# Substitutions in an antibody Fv against endoribonuclease YbeY

The target was endoribonuclease YbeY from Candidatus Amesbacteria.

Target sequence: MINTVIINELGYKVDRDGLLAAVEETIRSKGVKERTEIVISLVDEAEMKKLHKQYMETDETTDVLSFPLEFDRVYPDGITRLGDIAVCVPVAERQARENGRSIQEEINFLVRHGAMHLLGVHHE

Starting Fv, with VH and VL each numbered sequentially: VH: EVQLVQSGAEVKKPGESLKISCKGSGYDFTDDWIGWVRQMPGKGLEWMGIINLSKLKIRYSPSFQGQVTISADKSITTAYLQWSSLKASDTAMYYCARYTKEESSPPFDLWGQGTLVTVSS VL: DIVMTQTPLSSPVTLGQPASISCRSSMSSLVLIFRRFSSWLQQRPGQPPRLLIYEIYVRYSGVPDRFSGSGAGTDFTLKISRVEAEDVGVYYCMQYPIFLATFGGGTKVEIK

A model of the two together, with the target as the first chain:
């Protein structure tokens, strides 16, 4: 069971089922069998810049950041909490135009990338 | 019992060196982190830095980088806080606290009793 | 660099009445990370700090149920439902992502 929470305080138009499917597909593709929780936050450029400054020690705006929980922690309720993914929707909109695909396709792509990062830090 | 035991109170003069200790006992602290906190007389808590006892990896608060040295001896599960030259403004109570990965133990759930350092002419 | 603003600075309370202490953080409101790294400490007069509440909501072992925590956005709150004489002391909010902890300025709870 994969519990995906989407935070969309600014009210961006997104296909929730598409995002949930992208996360689930990614987590299952890595053989994860335990119950997991992920939070996806849809943010603007200002919030992404703040996140980047606070956690990455640079003042860049990027399309997606993932924030793994930094400690190997076994939770008593049996849920593995992978961390937060932040997607900068304005950047994703620009990238969708550059890449010739819909905004939803671009956001799903970024969410898959973020989820893979939570699972293994990097996936090259 | 499980505890962090700190070295005793110190009375020093400006310019003297000092090394105080925080020893974990009653439990295997080998993979734990030990943080150091300063509390000047009548003031709040200030984070100084943290060390992993087994890996000896250290993270300093920017305000304390270059002001103190944090170290450890993993063979006796002891962390140290050290000054090469004390100042009167180093007069404070110093606490240590543990961070552990144990499932049922939240971070910084265990604190030492404190070491009072007095630096005066 | 996380900045936490703790209010009030002083909370004189009549014995048996409630107290409420708030902490506002500049840390981003990422749900799991914000909650994971947010705690409340109590320091009674002449004693070391002790953990009261961690992960915003969870009482530490041995903490009486008159203490509770709550959160909304980048604010989190400690409440004491009925202040007792033993609750006198200074209360600190704490956040510690990436091993760099920050404390709020403290709130002194005292009996008036």
């Amino acid at each position: 069971m994969i519990n995906t929470v989407i935070i969309n305080e600014l009210g961006y138009k997104v296909d929730r089922d598409g995002l949930l499917a992208a996360v689930e597909e990614t987590i299952r593709s890595k053989g994860v069998k335990e119950r997991t929780e992920i939070v996806i936050s849809l943010v603007d450029e200002a919030e992404m810049k703040k996140l980047h400054k606070q956690y990455m020690e640079t003042d860049e705006t990027t399309d997606v950041l993932s924030f793994p929980l930094e400690f190997d922690r076994v939770y008593p309720d049996g849920i593995t909490r992978l961390g937060d993914i932040a997607v900068c929707v304005p950047v994703a909109e620009r990238q969708a135009r550059e890449n010739g695909r819909s905004i939803q396709e671009e956001i799903n792509f970024l969410v898959r990338h973020g989820a893979m990062h939570l699972l293994g830090v990097h996936h090259e | 019992e499980v505890q962090l035991v700190q070295s005793g109170a110190e009375v020093k003069k400006p310019g003297e060196s000092l090394k105080i200790s925080c020893k974990g006992s009653g439990y295997d602290f080998t993979d734990d982190w030990i943080g150091w906190v300063r509390q000047m007389p009548g003031k709040g808590l200030e984070w100084m830095g943290i060390i992993n006892l087994s890996k000896l990896k250290i993270r300093y608060s920017p305000s304390f980088q270059g002001q103190v040295t944090i170290s450890a001896d993993k063979s006796i599960t002891t962390a140290y806080l050290q000054w090469s030259s004390l100042k009167a403004s180093d007069t404070a109570m110093y606490y240590c606290a543990r961070y552990t990965k144990e499932e049922s133990s939240p971070p910084f759930d265990l604190w030492g009793q404190g070491t009072l350092v007095t630096v005066s002419s | 660099d996380i900045v936490m603003t703790q209010t009030p600075l002083s909370s004189p309370v009549t014995l048996g009445q409630p107290a409420s202490i708030s902490c506002r953080s500049s840390m981003s409101s990422l749900v799991l990370i914000f909650r994971r790294f947010s705690s409340w400490l109590q320091q009674r007069p002449g004693q070391p700090p002790r953990l009261l509440i961690y992960e915003i909501y969870v009482r530490y072992s041995g903490v009486p149920d008159r203490f509770s925590g709550s959160g909304a956005g980048t604010d989190f709150t400690l409440k004491i439902s009925r202040v007792e004489a033993e609750d006198v002391g200074v209360y600190y909010c704490m956040q510690y992502p990436i091993f760099l902890a920050t404390f709020g300025g403290g709130t002194k709870v005292e009996i008036k």

Every structure and outcome here was computed, and none was measured.

## Round 1: VL R35L and A101V

VL R35L with A101V gave a predicted gain and became the current lead. VL Arg35, in CDR-L1, had sat near the target's Arg81; leucine packed against that residue instead, probably relieving charge repulsion. VL position 101 made no steady contact before or after. The pose also shifted, and neither substitution could be credited alone.

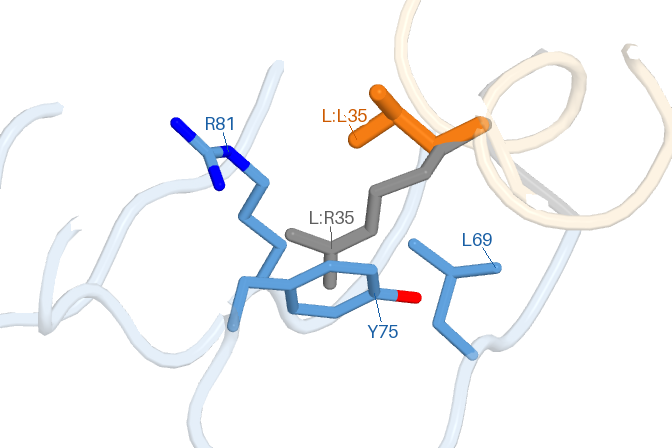
VL R35L, old side chain gray and new orange, with target Leu69, Tyr75 and Arg81 in blue. Here and below, any dashes link polar atoms that lie close in one sampled model; the text goes by what most predictions agree on, which may be fewer bonds.

## Round 2: VL L32Y

A predicted loss followed VL L32Y. Leucine had rested against target Glu37, Ile38, Val39, Arg81 and Gly83. Tyrosine kept the backbone hydrogen bond to target Asp84 but left the strand at 37–39 for Leu69, suggesting that the ring fitted leucine's site poorly.

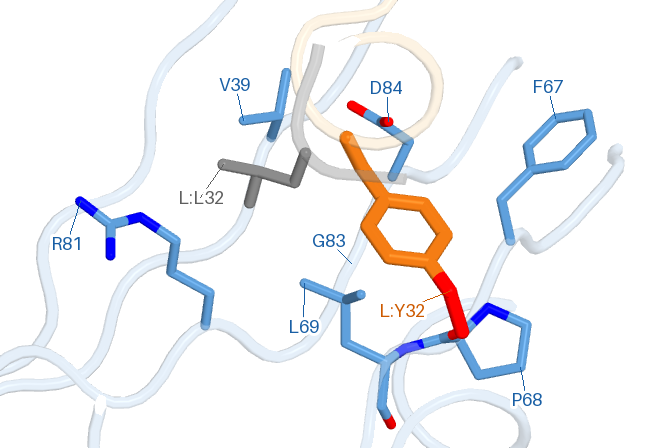
VL L32Y with target Val39, Leu69, Gly83 and Asp84.

## Round 3: VL L32K and I98F

Pairing VL L32K with I98F caused a large predicted loss, and the variant could not be placed reliably. VL Ile98, in CDR-L3, had touched target Tyr55 and Glu57. Burying a charge in place of VL Leu32 was a plausible cause, though this round could not separate the substitutions.

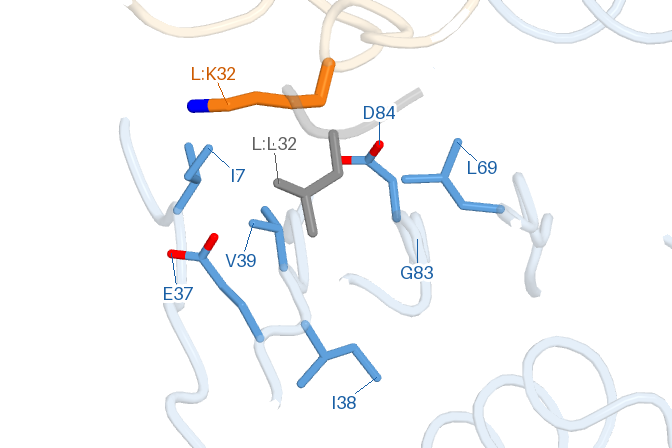
VL L32K, overlaid on the earlier pose, with target Glu37, Val39 and Asp84.

## Round 4: VH E103Y and VL L100R

VH E103Y plus VL L100R produced a predicted loss. In CDR-H3, glutamate had only grazed target Glu70, whereas tyrosine lay against Arg73. VL Arg100 gave up leucine's faint contact with target Gln54 and Tyr55. Elsewhere, VL Ser29 lost hydrogen bonds to target Ser41 and Glu47, which may have outweighed the new packing.

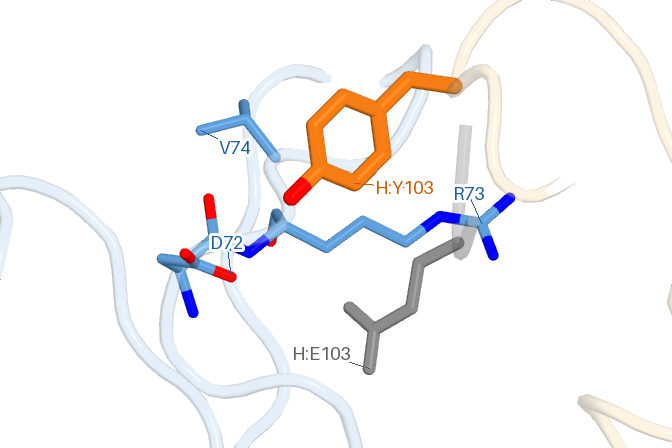
VH E103Y with target Asp72, Arg73 and Val74.

## Round 5: VH E103K and VL Y57E

With VH E103K and VL Y57E, the predicted loss was large, and no dependable pose emerged. VL Tyr57, in CDR-L2, had packed against target Pro76. Glutamate removed that ring, while VH Lys103 may have brought positive charge near target Arg73. Either could have been responsible.

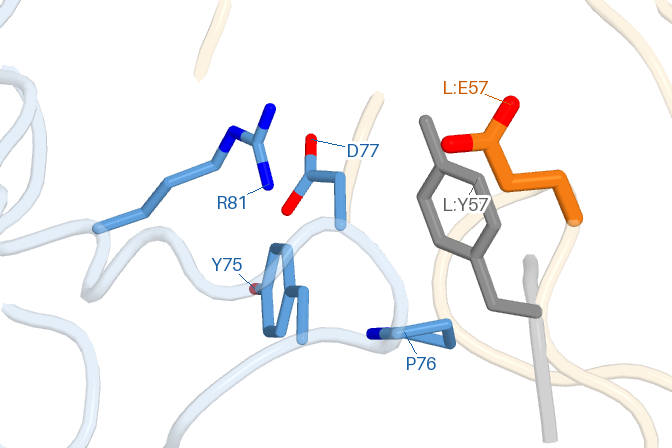
VL Y57E with target Tyr75, Pro76 and Asp77.

## Round 6: VL I98F

On its own, VL I98F delivered a predicted gain and was kept. Isoleucine had contacted target Tyr55 and Glu57; phenylalanine met Tyr55 and Phe67, an aromatic pair that probably suited its larger ring. This result pointed to L32K as the damaging substitution in round 3.

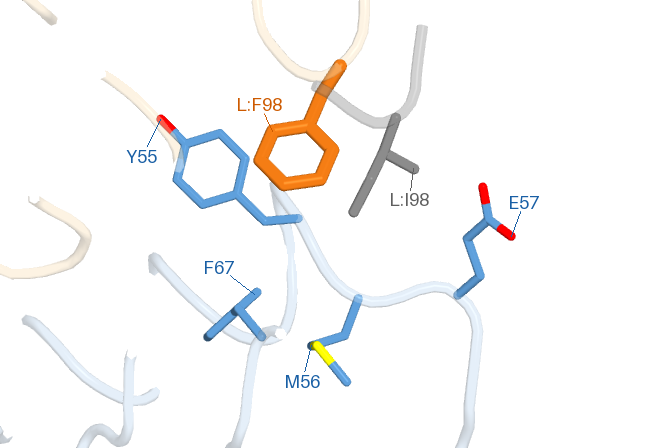
VL I98F with target Tyr55, Glu57 and Phe67.

## Round 7: VH K101G and VL L100P

VH K101G and VL L100P together brought a predicted gain, and both entered the current lead. VH position 101 had no lasting target contact in either form, and proline gave up leucine's packing on target Tyr55. Contacts rearranged along CDR-L1 but did not clearly explain the gain.

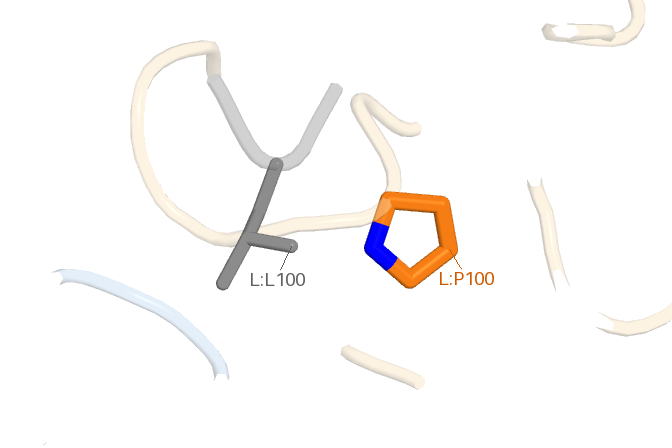
VL L100P, with no target residue near enough to draw.

## Round 8: VL L30M and R36W

A large predicted loss came with VL L30M and R36W, leaving the binding mode uncertain. VL Leu30 had nestled against target Leu51, Phe67 and Asp84, and VL Arg36 against Leu69. A longer methionine or a bulky tryptophan may have disturbed the seating of CDR-L1.

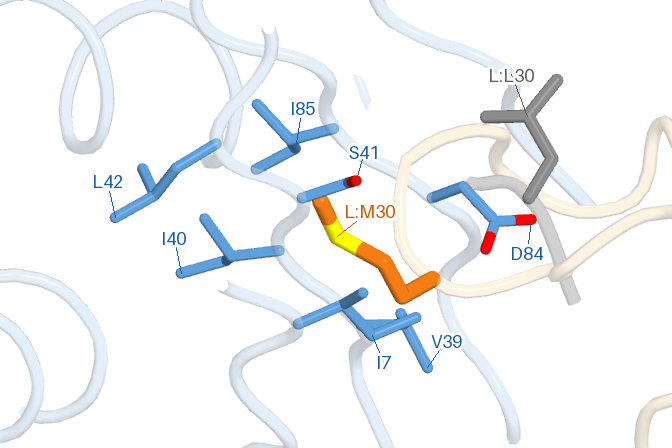
VL L30M, overlaid on the earlier pose, with target Val39, Ser41 and Asp84.

## Round 9: VL I56L and P100L

VL I56L and the reversion P100L yielded a predicted gain, and both were carried forward. VL Leu56 reached target Tyr75, where isoleucine had made no steady contact, and VL Leu100 recovered its packing on target Tyr55. New hydrogen bonds joined VH Arg59 to the target's Gln54 backbone, and VL Ser28 to target Glu9 and Ser41. Either leucine may have helped by covering an aromatic surface.

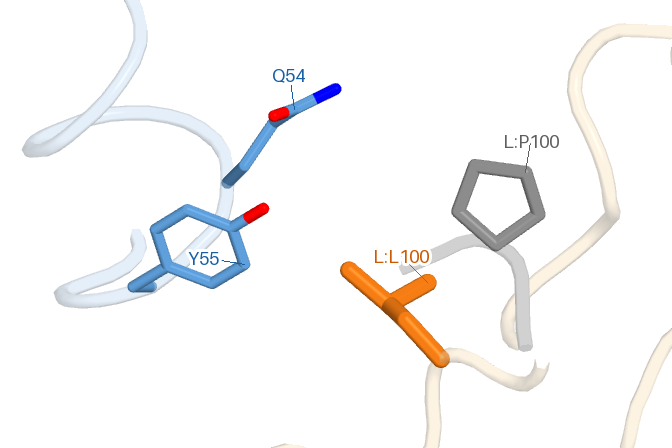
VL P100L with target Gln54 and Tyr55.

## Round 10: VL L30N and F98L

Combining VL L30N and F98L led to a large predicted loss, without a trustworthy model of the complex. Both original residues had packed against target Tyr55 and Phe67, with VL Leu30 also reaching Leu51. A polar amide and a smaller side chain probably served this hydrophobic patch poorly.

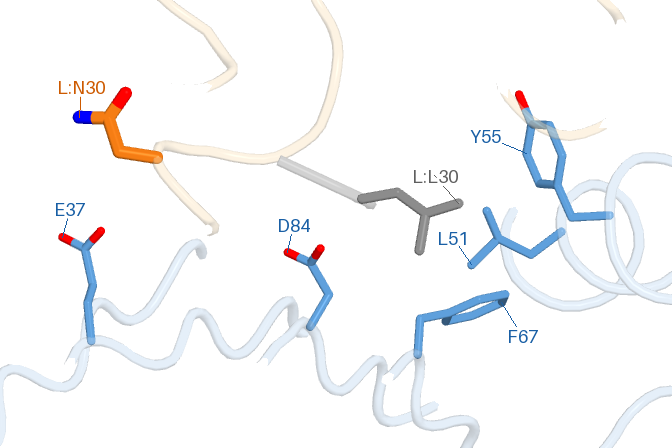
VL L30N, overlaid on the earlier pose, with target Leu51, Tyr55 and Phe67.

## Round 11: VL L30I

VL L30I left the prediction essentially unchanged, so the current lead kept leucine. Isoleucine preserved the contacts with target Leu51, Tyr55 and Phe67 and added Asp84. The patch apparently accepted either branched hydrophobic side chain.

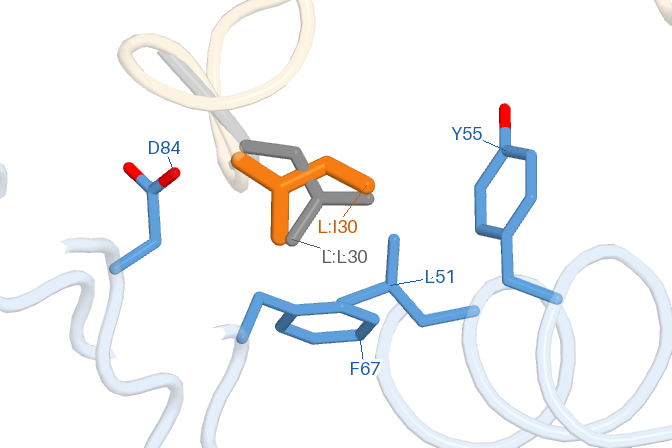
VL L30I with target Leu51, Tyr55, Phe67 and Asp84.

## Round 12: VL L32H

The single substitution VL L32H resulted in a large predicted loss. Histidine retained leucine's contacts and added hydrogen bonds to target Glu37 and the Gly83 backbone. However, the pose shifted, and VH Arg59 and VL Ser28 lost the hydrogen bonds gained in round 9. Accommodating a polar ring seemed to cost more across the interface than it returned locally.

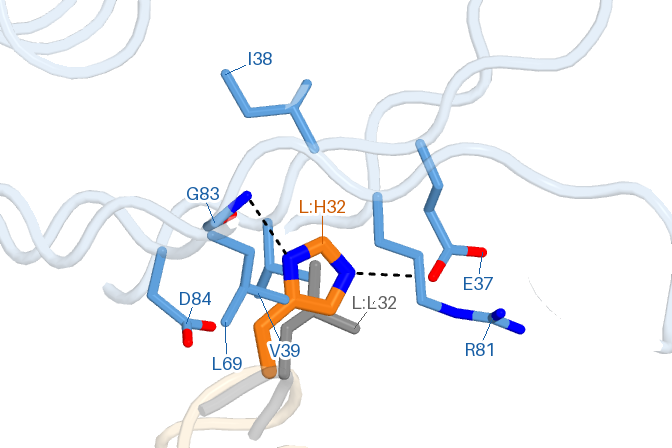
VL L32H with target Glu37, Val39, Gly83 and Asp84.

## Round 13: VH R59N and VL F98L

For VH R59N with VL F98L, the outcome was a predicted loss. In CDR-H2, asparagine lost arginine's salt bridge to target Glu57 and its hydrogen bond to the Gln54 backbone. VL Leu98 held target Tyr55 but no longer reached Phe67. Both changes plausibly contributed, and the milder result suggested that L30N had mattered in round 10.

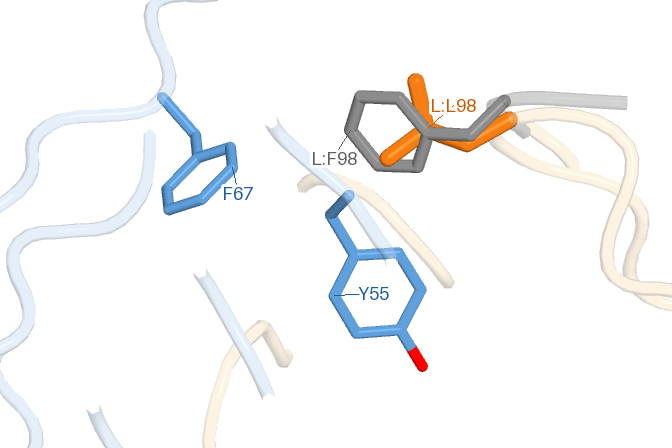
VL F98L with target Tyr55 and Phe67.

## Round 14: VL S29L and V31L

VL S29L and V31L registered a predicted loss. VL Leu29 added packing on target Val43 but could not make serine's hydrogen bond to Glu47. VL Leu31 kept valine's contacts and added target Ile7. The extra packing may not have repaid the lost bond, especially as VL Ser28 also lost its backbone bond to target Ser41.

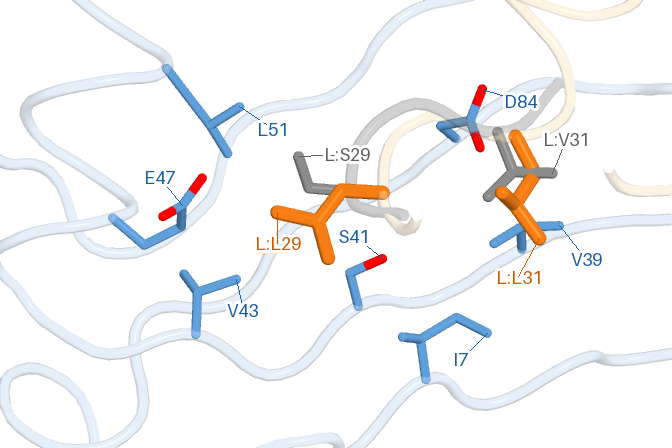
VL S29L and V31L with target Ile7, Val39, Val43 and Glu47.

## Round 15: VL L35Q

VL L35Q made little predicted difference and was not adopted. Leucine had packed against target Arg81, while glutamine only brushed Tyr75 and Arg81. Their similar showing suggested that any benefit at this position in round 1 came mainly from removing the positive charge.

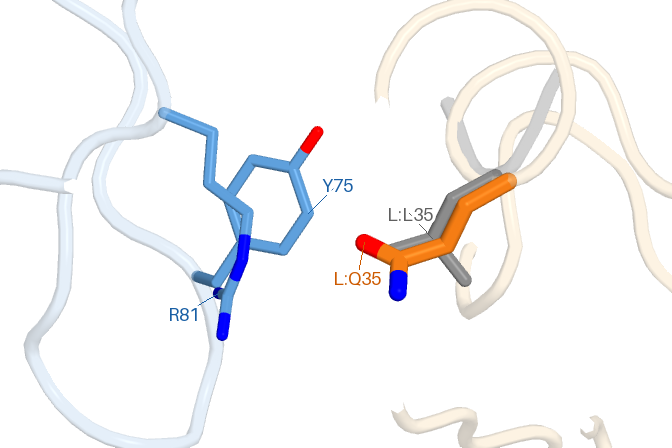
VL L35Q with target Tyr75 and Arg81.

## The final design

The lead from round 9 was the best overall, with a large predicted gain over the start and a confidently modelled interface. It carried VH K101G and VL R35L, I56L, I98F and A101V.

Final sequences: VH: EVQLVQSGAEVKKPGESLKISCKGSGYDFTDDWIGWVRQMPGKGLEWMGIINLSKLKIRYSPSFQGQVTISADKSITTAYLQWSSLKASDTAMYYCARYTGEESSPPFDLWGQGTLVTVSS VL: DIVMTQTPLSSPVTLGQPASISCRSSMSSLVLIFLRFSSWLQQRPGQPPRLLIYELYVRYSGVPDRFSGSGAGTDFTLKISRVEAEDVGVYYCMQYPFFLVTFGGGTKVEIK

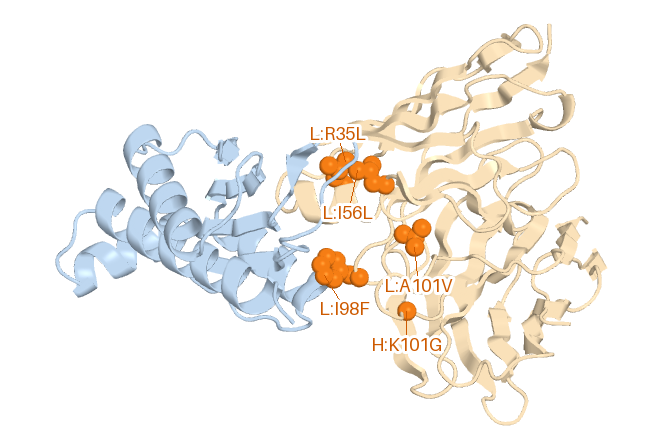
The final complex, with the target pale blue, the binder pale orange and side chains that differ from the start as orange spheres.

## What this target wants from a binder

The predictions favored an interface built on CDR-L1, with the backbone of VL residues 31–33 hydrogen-bonded to target Asp84. They preferred leucine at VL 32 against the target strand at 37–39, and leucine or isoleucine at VL 30 alongside phenylalanine at VL 98 to cover target Tyr55 and Phe67. An uncharged residue at VL 35 suited the neighborhood of target Arg81.

Paired substitutions gave less certain support for VL Ser29 and VH Arg59 as partners for target Glu47 and Glu57, respectively, and for VL Leu56 and Tyr57 against target Tyr75 and Pro76.

The clearest things to avoid were rings, and probably charge, at VL 32, where even added hydrogen bonds accompanied a predicted loss. Methionine or asparagine at VL 30, tryptophan at VL 36, glutamate at VL 57 and lysine at VH 103 also warranted caution, although each was tried only in combination.